The target is aminoglycoside N(6')-acetyltransferase type 1.

Target sequence: MSIVKADASNLKEWVQLSAKLFTDESFDELYKAYADFLITQKEIGFLYRRNNRSVAFINVSIRHDYVNGTDTSPVVFIEALYVLPQYRQQGIARELLSQAEQFAKESGVAQLASDCLLQNTNSELFHKSCGFEEKERVICFVKNVNRGFGLSESDE

Starting minibinder sequence: MAIFRSRFGSLRMRAAHIALDDFARATGRTFEDLFGSDDDSALDEFLATADSDSERLAARRVFRYLRRQYRRRYLYRR

This is the structural model for those sequences.
């Protein structure tokens, strides 16, 4: 068993792994935010260790009853889950999810909640295989509206 | 697989979510108090806590999103 809670001693490893998932954020911004999580405890990280290094992580938070699909408050919400490519398909993600479930139990929270993009079929199947019940799907539509010629010439 | 982040998981949006939680606690408001009203007074007050235009934009987006989710669950169910 090699799951450890993120703390000051492993903060860099936590950020290094997280940067592989949050590729649209700079390393320095992630480091600053994650250091603040250690102080505020607004997000809690758990790191999976193998071969003397961290190879996966899960981030959880406690959220109030505005989370879609839940009927208790607060709930524990899974903010992120990532496993290095060479360690996938070995049950590591399921072990990390079990750790998040234990965190929820220790926090006195009855529900664990998560979401994913509609197109992320692998995440959908993973959640269902771990006992999550699907509550909602959302399809969003956008139409860009150009200011074209021919819009009313007389209305100023 | 095992490669997902929350739908609104950017640092700016996570920071805005934390700021809203802090605002609710600091003002003694429940989420019903924040999201159940028909007016924008709570939203305007929350936006006033932002220190920059980018923070204010993120704060508005988080508040509006969570208000929509609250109303779908508790006020506009069908």
């Amino acid at each position: 068993m090699s799951i450890v809670k993120a703390d000051a001693s492993n903060l860099k490893e936590w950020v290094q792994l997280s940067a592989k998932l949050f590729t649209d954020e700079s390393f320095d911004e992630l480091y600053k935010a994650y250091a603040d999580f250690l102080i505020t405890q607004k997000e809690i990280g758990f790191l999976y260790r193998r071969n003397n290094r961290s190879v996966a992580f899960i981030n959880v938070s406690i959220r109030h009853d505005y989370v879609n699909g839940t009927d208790t408050s607060p709930v524990v919400f899974i903010e992120a889950l990532y496993v290095l490519p060479q360690y996938r398909q070995q049950g590591i993600a399921r072990e990390l999810l079990s750790q998040a479930e234990q965190f929820a139990k220790e926090s006195g929270v009855a529900q664990l909640a998560s979401d994913c993009l509609l197109q992320n079929t692998n995440s959908e199947l993973f959640h269902k295989s771990c006992g999550f019940e699907e509550k909602e799907r959302v399809i969003c539509f956008v139409k860009n509206v150009n200011r074209g010629f021919g819009l009313s010439e007389s209305d100023e | 697989m095992a490669i997902f982040r929350s739908r609104f998981g950017s640092l700016r949006m996570r920071a805005a979510h934390i700021a809203l939680d802090d605002f609710a606690r600091a003002t003694g408001r429940t989420f019903e108090d924040l999201f159940g009203s028909d007016d924008d007074s709570a939203l305007d007050e929350f936006l006033a806590t932002a220190d920059s235009d980018s923070e204010r934009l993120a704060a508005r987006r988080v508040f509006r999103y969570l208000r929509r989710q609250y109303r779908r669950r508790y006020l506009y169910r069908r």

All structures and binding outcomes here are computed predictions, and none has been measured.

### Candidate 1

The L11->K variant, altered in the binder's first helix, makes a weaker predicted interaction than the starting design. Neither settles into a reliable position on the target, so contacts cannot explain the difference.

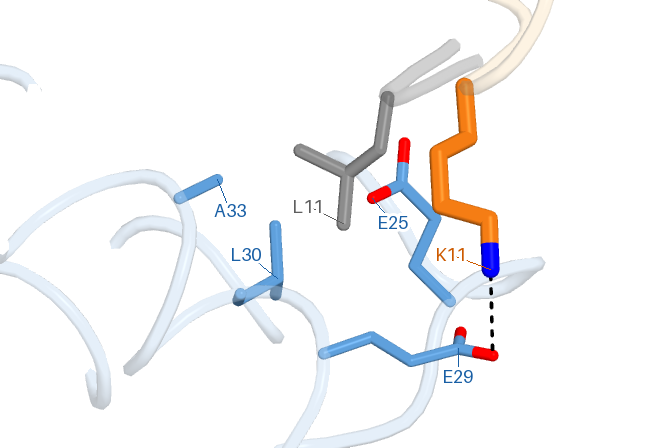
L11->K near target E25, E29, L30 and A33, with the old side chain gray, the new one orange and target residues blue. Here and below, any dashes link polar atoms that lie close in one sampled model; only those that persist from model to model count as bonds in the text.

### Candidate 2

For R5->N/L11->F, in the binder's strand and first helix, the computed effect on binding is unfavorable. The pair removes a charge and adds an aromatic ring, but the placement remains too uncertain to interpret.

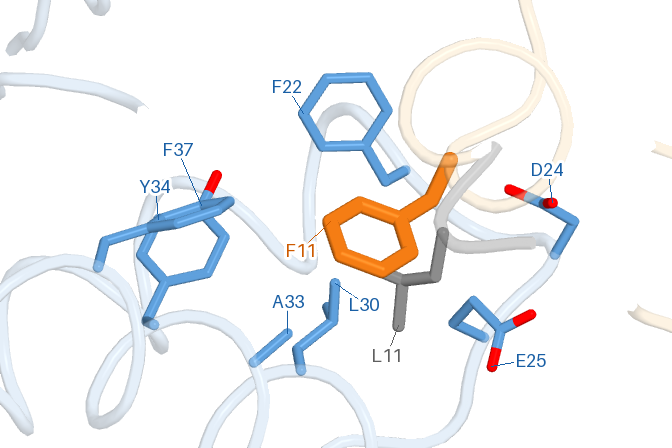
L11->F near target F22, L30, A33 and Y34.

### Candidate 3

S6->N is predicted to weaken binding. The larger polar side chain sits in the loop after the binder's strand, and again there is no dependable interface to examine.

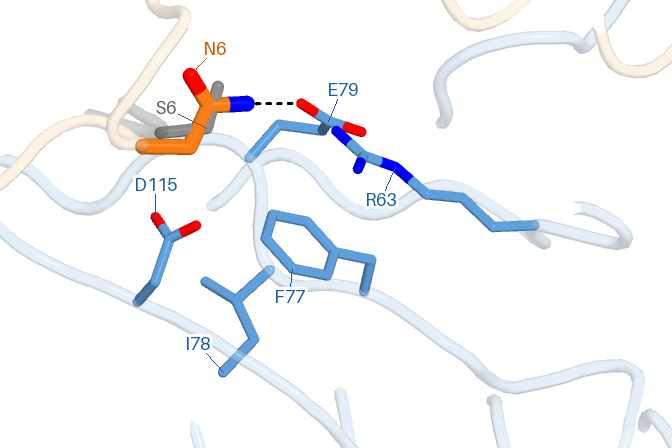
S6->N near target F77, E79 and D115.

### Candidate 4

The Q69->R variant seems, in the model, to bind less strongly than the starting design. Adding a positive charge to the binder's fourth helix leaves its docking unresolved, and the original sequence remains the working design.

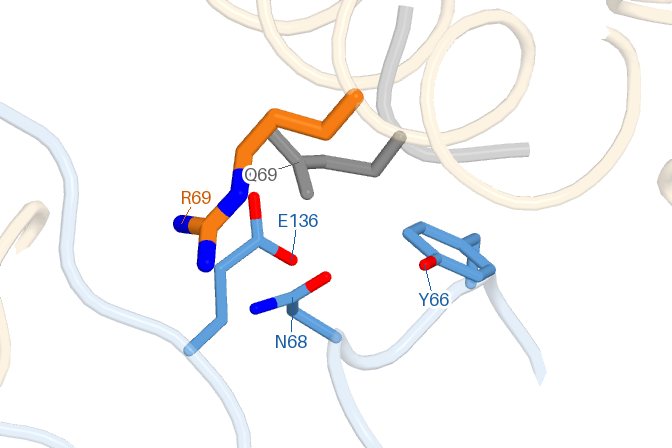
Q69->R near target Y66, N68 and E136.

### Candidate 5

With F4->V, the predicted interaction gains strength, and a defined complex appears. Binder V4 rests against target I78, A80 and L81, while its backbone hydrogen-bonds to that of L81. Valine is compact and favors extended backbones, which may help the binder's strand pair with the target's. The mutation is carried forward.

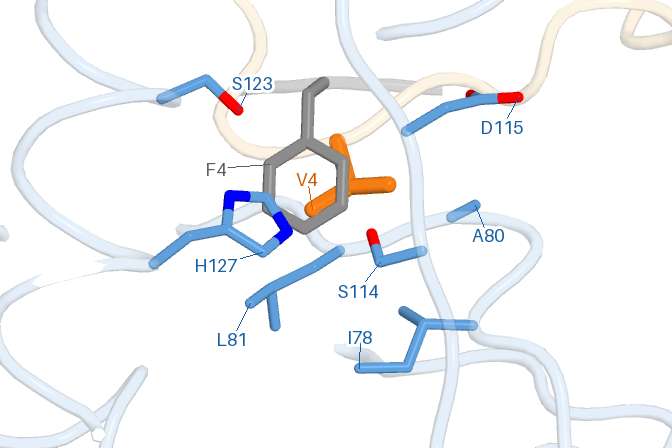
F4->V near target I78, A80 and L81.

### Candidate 6

The computed verdict on I18->H/L66->V is strongly favorable. In the first helix, binder I18 only touches target K42, whereas histidine also packs against E43 and hydrogen-bonds to E43 and R63. A polar ring plausibly suits this charged patch better than a hydrocarbon.

In the fourth helix, binder residue 66 shifts from target D65 to Y66. Binder H17 and D21 gain contacts with target R63, although D21 loses its salt bridge to target K42. The mutations cannot be credited separately, and both enter the working design.

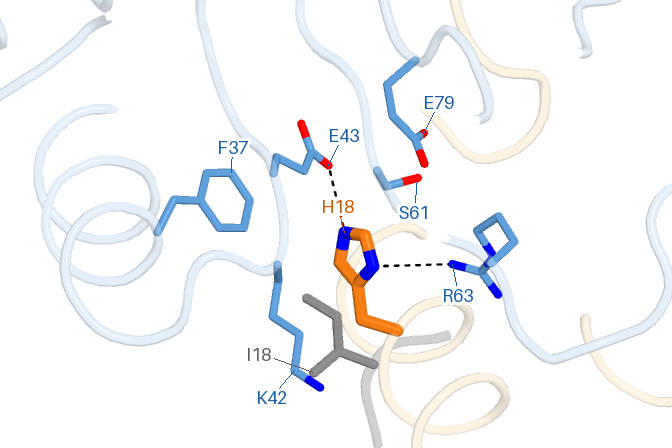
I18->H near target K42, E43 and R63.

### Candidate 7

R7->T leaves predicted binding essentially unchanged. The binder's loop arginine only grazes target D115, while threonine hydrogen-bonds to it. The new bond brings no evident advantage, and R7 stays.

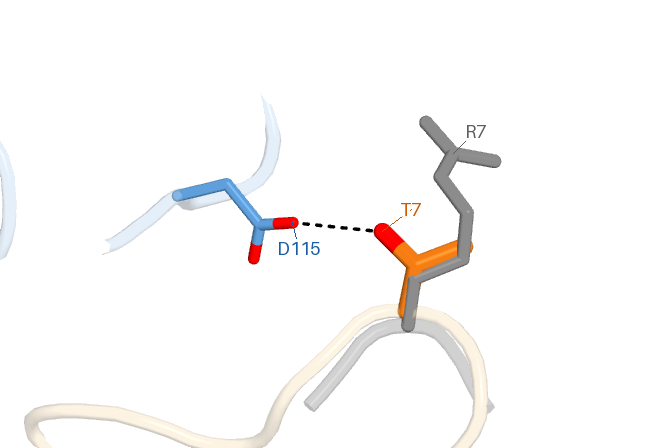
R7->T beside target D115.

### Candidate 8

The R5->K/D22->N variant appears to bind far less strongly than the working design in the prediction. Binder K5 still lies against target L21 and F22 but lacks arginine's salt bridge to D24. In the first helix, binder N22 offers target K42 a hydrogen bond in place of a salt bridge, and nearby contacts with target R63 and D65 disappear. These conservative substitutions may be costly because each gives up an ion pair.

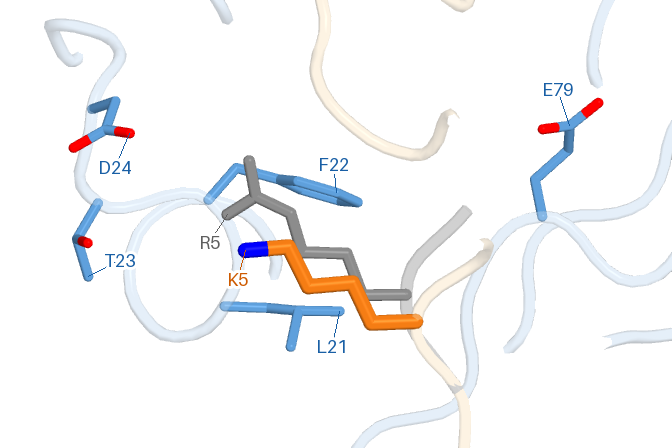
R5->K near target L21, F22 and D24.

### Candidate 9

The modelled interaction of the D21->S variant is stronger than that of the working design. In the first helix, binder D21 hydrogen-bonds to target H64 but sits close to the similarly charged D65. Serine keeps the bonds to the H64 side chain and backbone and adds one to the backbone of target I62. Relief of repulsion is a likely benefit, especially as binder R25 also ceases to crowd the positive target K42. S21 is retained.

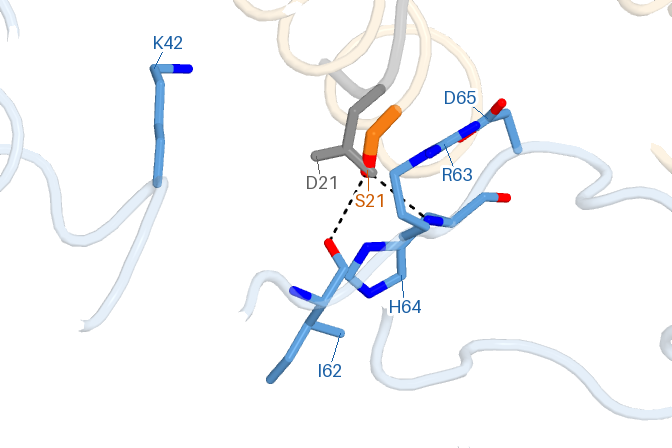
D21->S near target I62, H64 and D65.

### Candidate 10

For H18->R/L20->F, the predicted effect is strongly unfavorable. In the working design, binder H18 engages target K42 and E43, and binder L20 leans on target D65. With both first-helix residues enlarged, the binder can no longer be placed reliably. Crowding or repulsion from target K42 could be responsible, but no contacts are available to check.

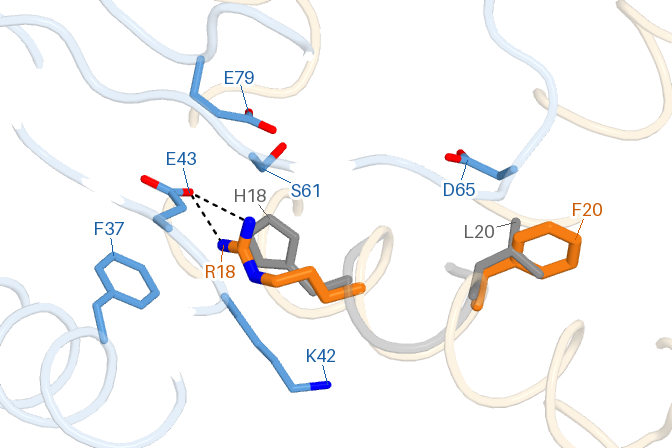
H18->R/L20->F near target K42, E43 and D65.

### Candidate 11

V4->I/Y70->E greatly weakens predicted binding. Binder I4 preserves valine's contacts and additionally reaches target F126. In the fourth helix, binder E70 still touches target Y66 and bonds to its backbone, but an aromatic partner for that ring is gone. Binder S21 also loses its bonds to target H64. Either mutation might disturb the fit, and the extra contacts do not compensate.

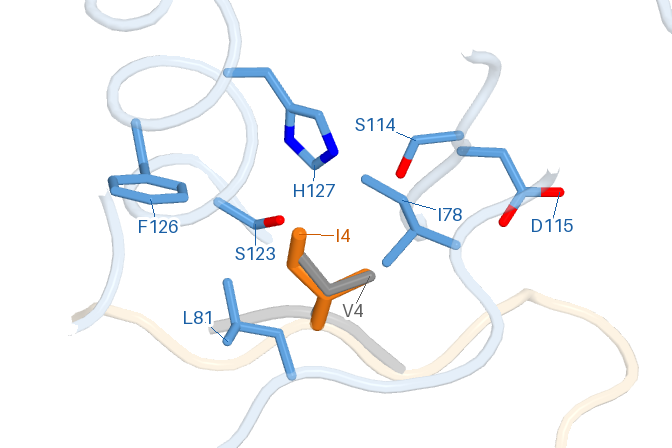
V4->I near target I78, L81, F126 and H127.

### Candidate 12

The V4->F/H18->Y variant is expected to bind much less strongly than the working design. Binder F4 extends to target S123 and F126, while binder Y18 keeps histidine's partners and adds target F37, S61 and E79. However, binder S21 loses its bond to the backbone of target H64, and binder L20 leaves target D65. The larger rings may gain local contacts at the expense of the helix's seating.

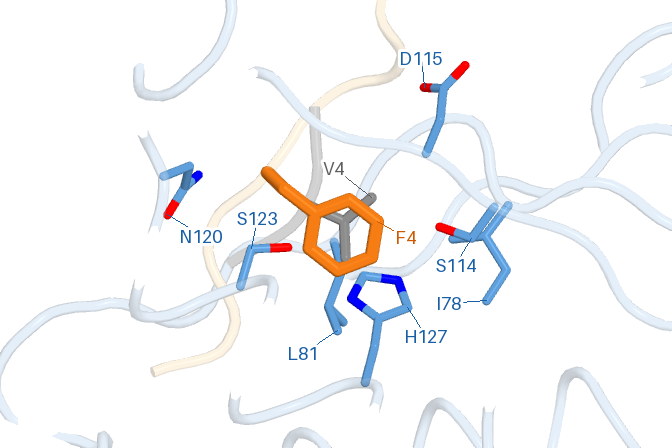
V4->F near target I78, L81, S123 and H127.

### Candidate 13

With Q69->H, the predicted interaction keeps about the same strength. Both binder side chains pack against and hydrogen-bond to target N68, and histidine also bonds to E136. Preserving the N68 contact may be sufficient here. The working design keeps Q69.

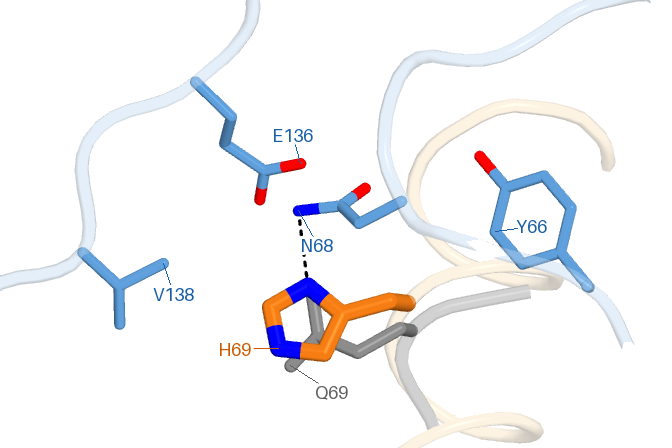
Q69->H near target N68 and E136.

### Candidate 14

The computed effect of L11->Q/F35->Q on binding is unfavorable. Binder L11 nestles among target E25, E29, L30 and A33, whereas glutamine retains only the A33 contact and the backbone bond to E25. In the second helix, binder F35 lies against target Y66, but Q35 finds no lasting partner. Loss of nonpolar packing at either site could account for the decline.

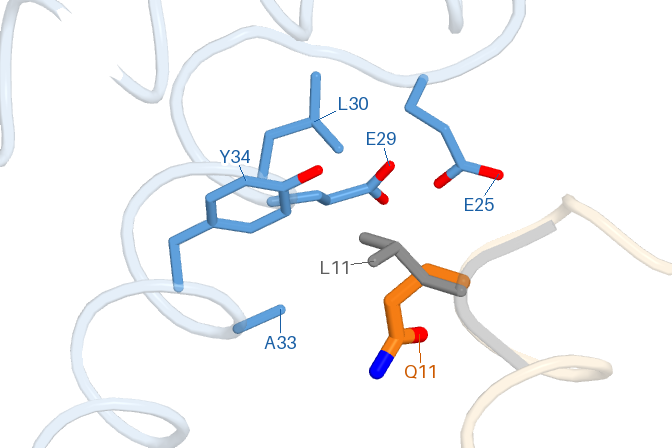
L11->Q near target E25, E29, L30 and A33.

### Candidate 15

L11->P is predicted to weaken binding sharply, and the complex loses its defined arrangement. Binder L11 provides both side-chain packing and a backbone hydrogen bond to target E25. Proline lacks leucine's reach and has no amide hydrogen, so it may disrupt these contacts or distort the first helix.

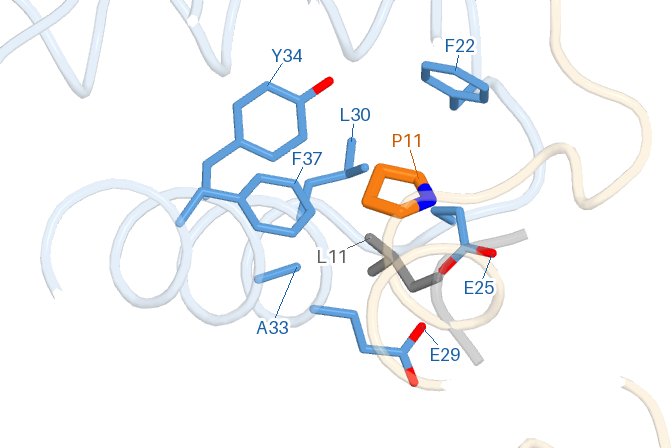
L11->P near target E25, L30 and A33.

### Candidate 16

In the model, the H17->R/F31->H variant seems to bind more strongly than the working design. Binder R17 gives up histidine's hydrogen bond to target R63 and brings a like charge near it, but forms a salt bridge with target E79. In the second helix, binder H31 keeps phenylalanine's packing on target D65 and Y66, while plain contacts with S73 and H64 become hydrogen bonds, the latter to the backbone.

Binder A2 also gains a backbone bond to target V83. The new polar pairings probably outweigh the repulsion, though neither mutation is tested alone. Both are carried forward.

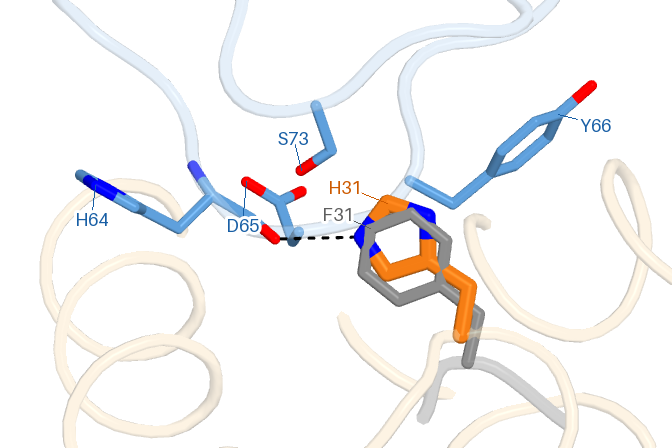
F31->H near target H64, D65, Y66 and S73.

### Candidate 17

The R5->L/F35->R variant loses much of the working design's predicted interaction strength. Binder L5 still packs against target L21 and F22 but cannot form a salt bridge with D24. Binder R35 fails to maintain phenylalanine's contacts with target D65 and Y66, and binder A2 loses its bond to target V83. Both substitutions repeat losses seen earlier, though their individual costs remain unknown.

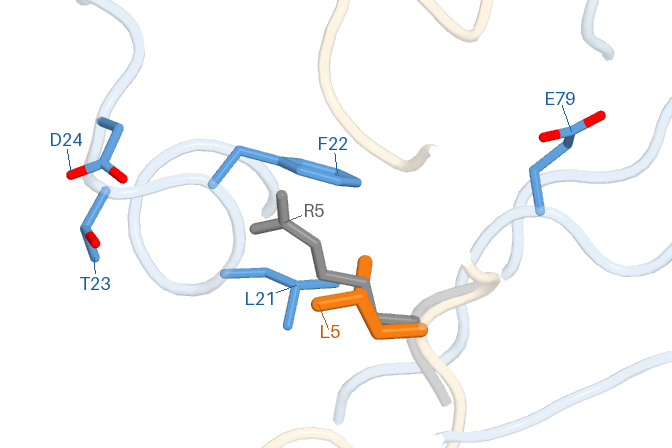
R5->L near target L21, F22 and D24.

### The resulting design

Candidate 16 is the best overall, combining F4->V/H17->R/I18->H/D21->S/F31->H/L66->V. It has a well-defined modelled interface and is predicted to bind far better than the starting design.

Final sequence: MAIVRSRFGSLRMRAARHALSDFARATGRTHEDLFGSDDDSALDEFLATADSDSERLAARRVFRYVRRQYRRRYLYRR

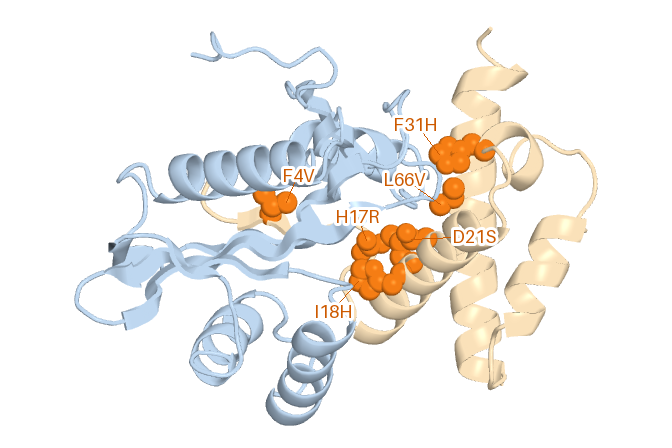
The final complex, with the target pale blue, the binder pale orange and side chains that differ from the start shown as orange spheres.

The predictions favor a binder strand that pairs with the target backbone at E79, L81 and V83, with a compact valine at binder position 4. Arginine appears to suit position 5, where it both packs against target L21 and F22 and pairs with D24.

Along the first helix, they favor leucine at 11 against target L30 and A33, and a small neutral hydrogen-bonding residue at 21 beside target H64 and D65. With less certainty, because they come from paired mutations, they favor R17 for target E79, H18 for E43 and D22 for K42. Around target Y66, the preferred design uses a polar ring at binder position 31, aromatics at 35 and 70, and valine at 66. Positions 7 and 69 tolerate threonine and histidine, respectively, without predicted gain.

The predictions argue against proline at binder position 11 and an acid at 21. More tentatively, they discourage extra bulk at 4, 18 and 20, flexible polar replacements at 11, 35 and 70, and giving up the salt bridges to target D24 and K42.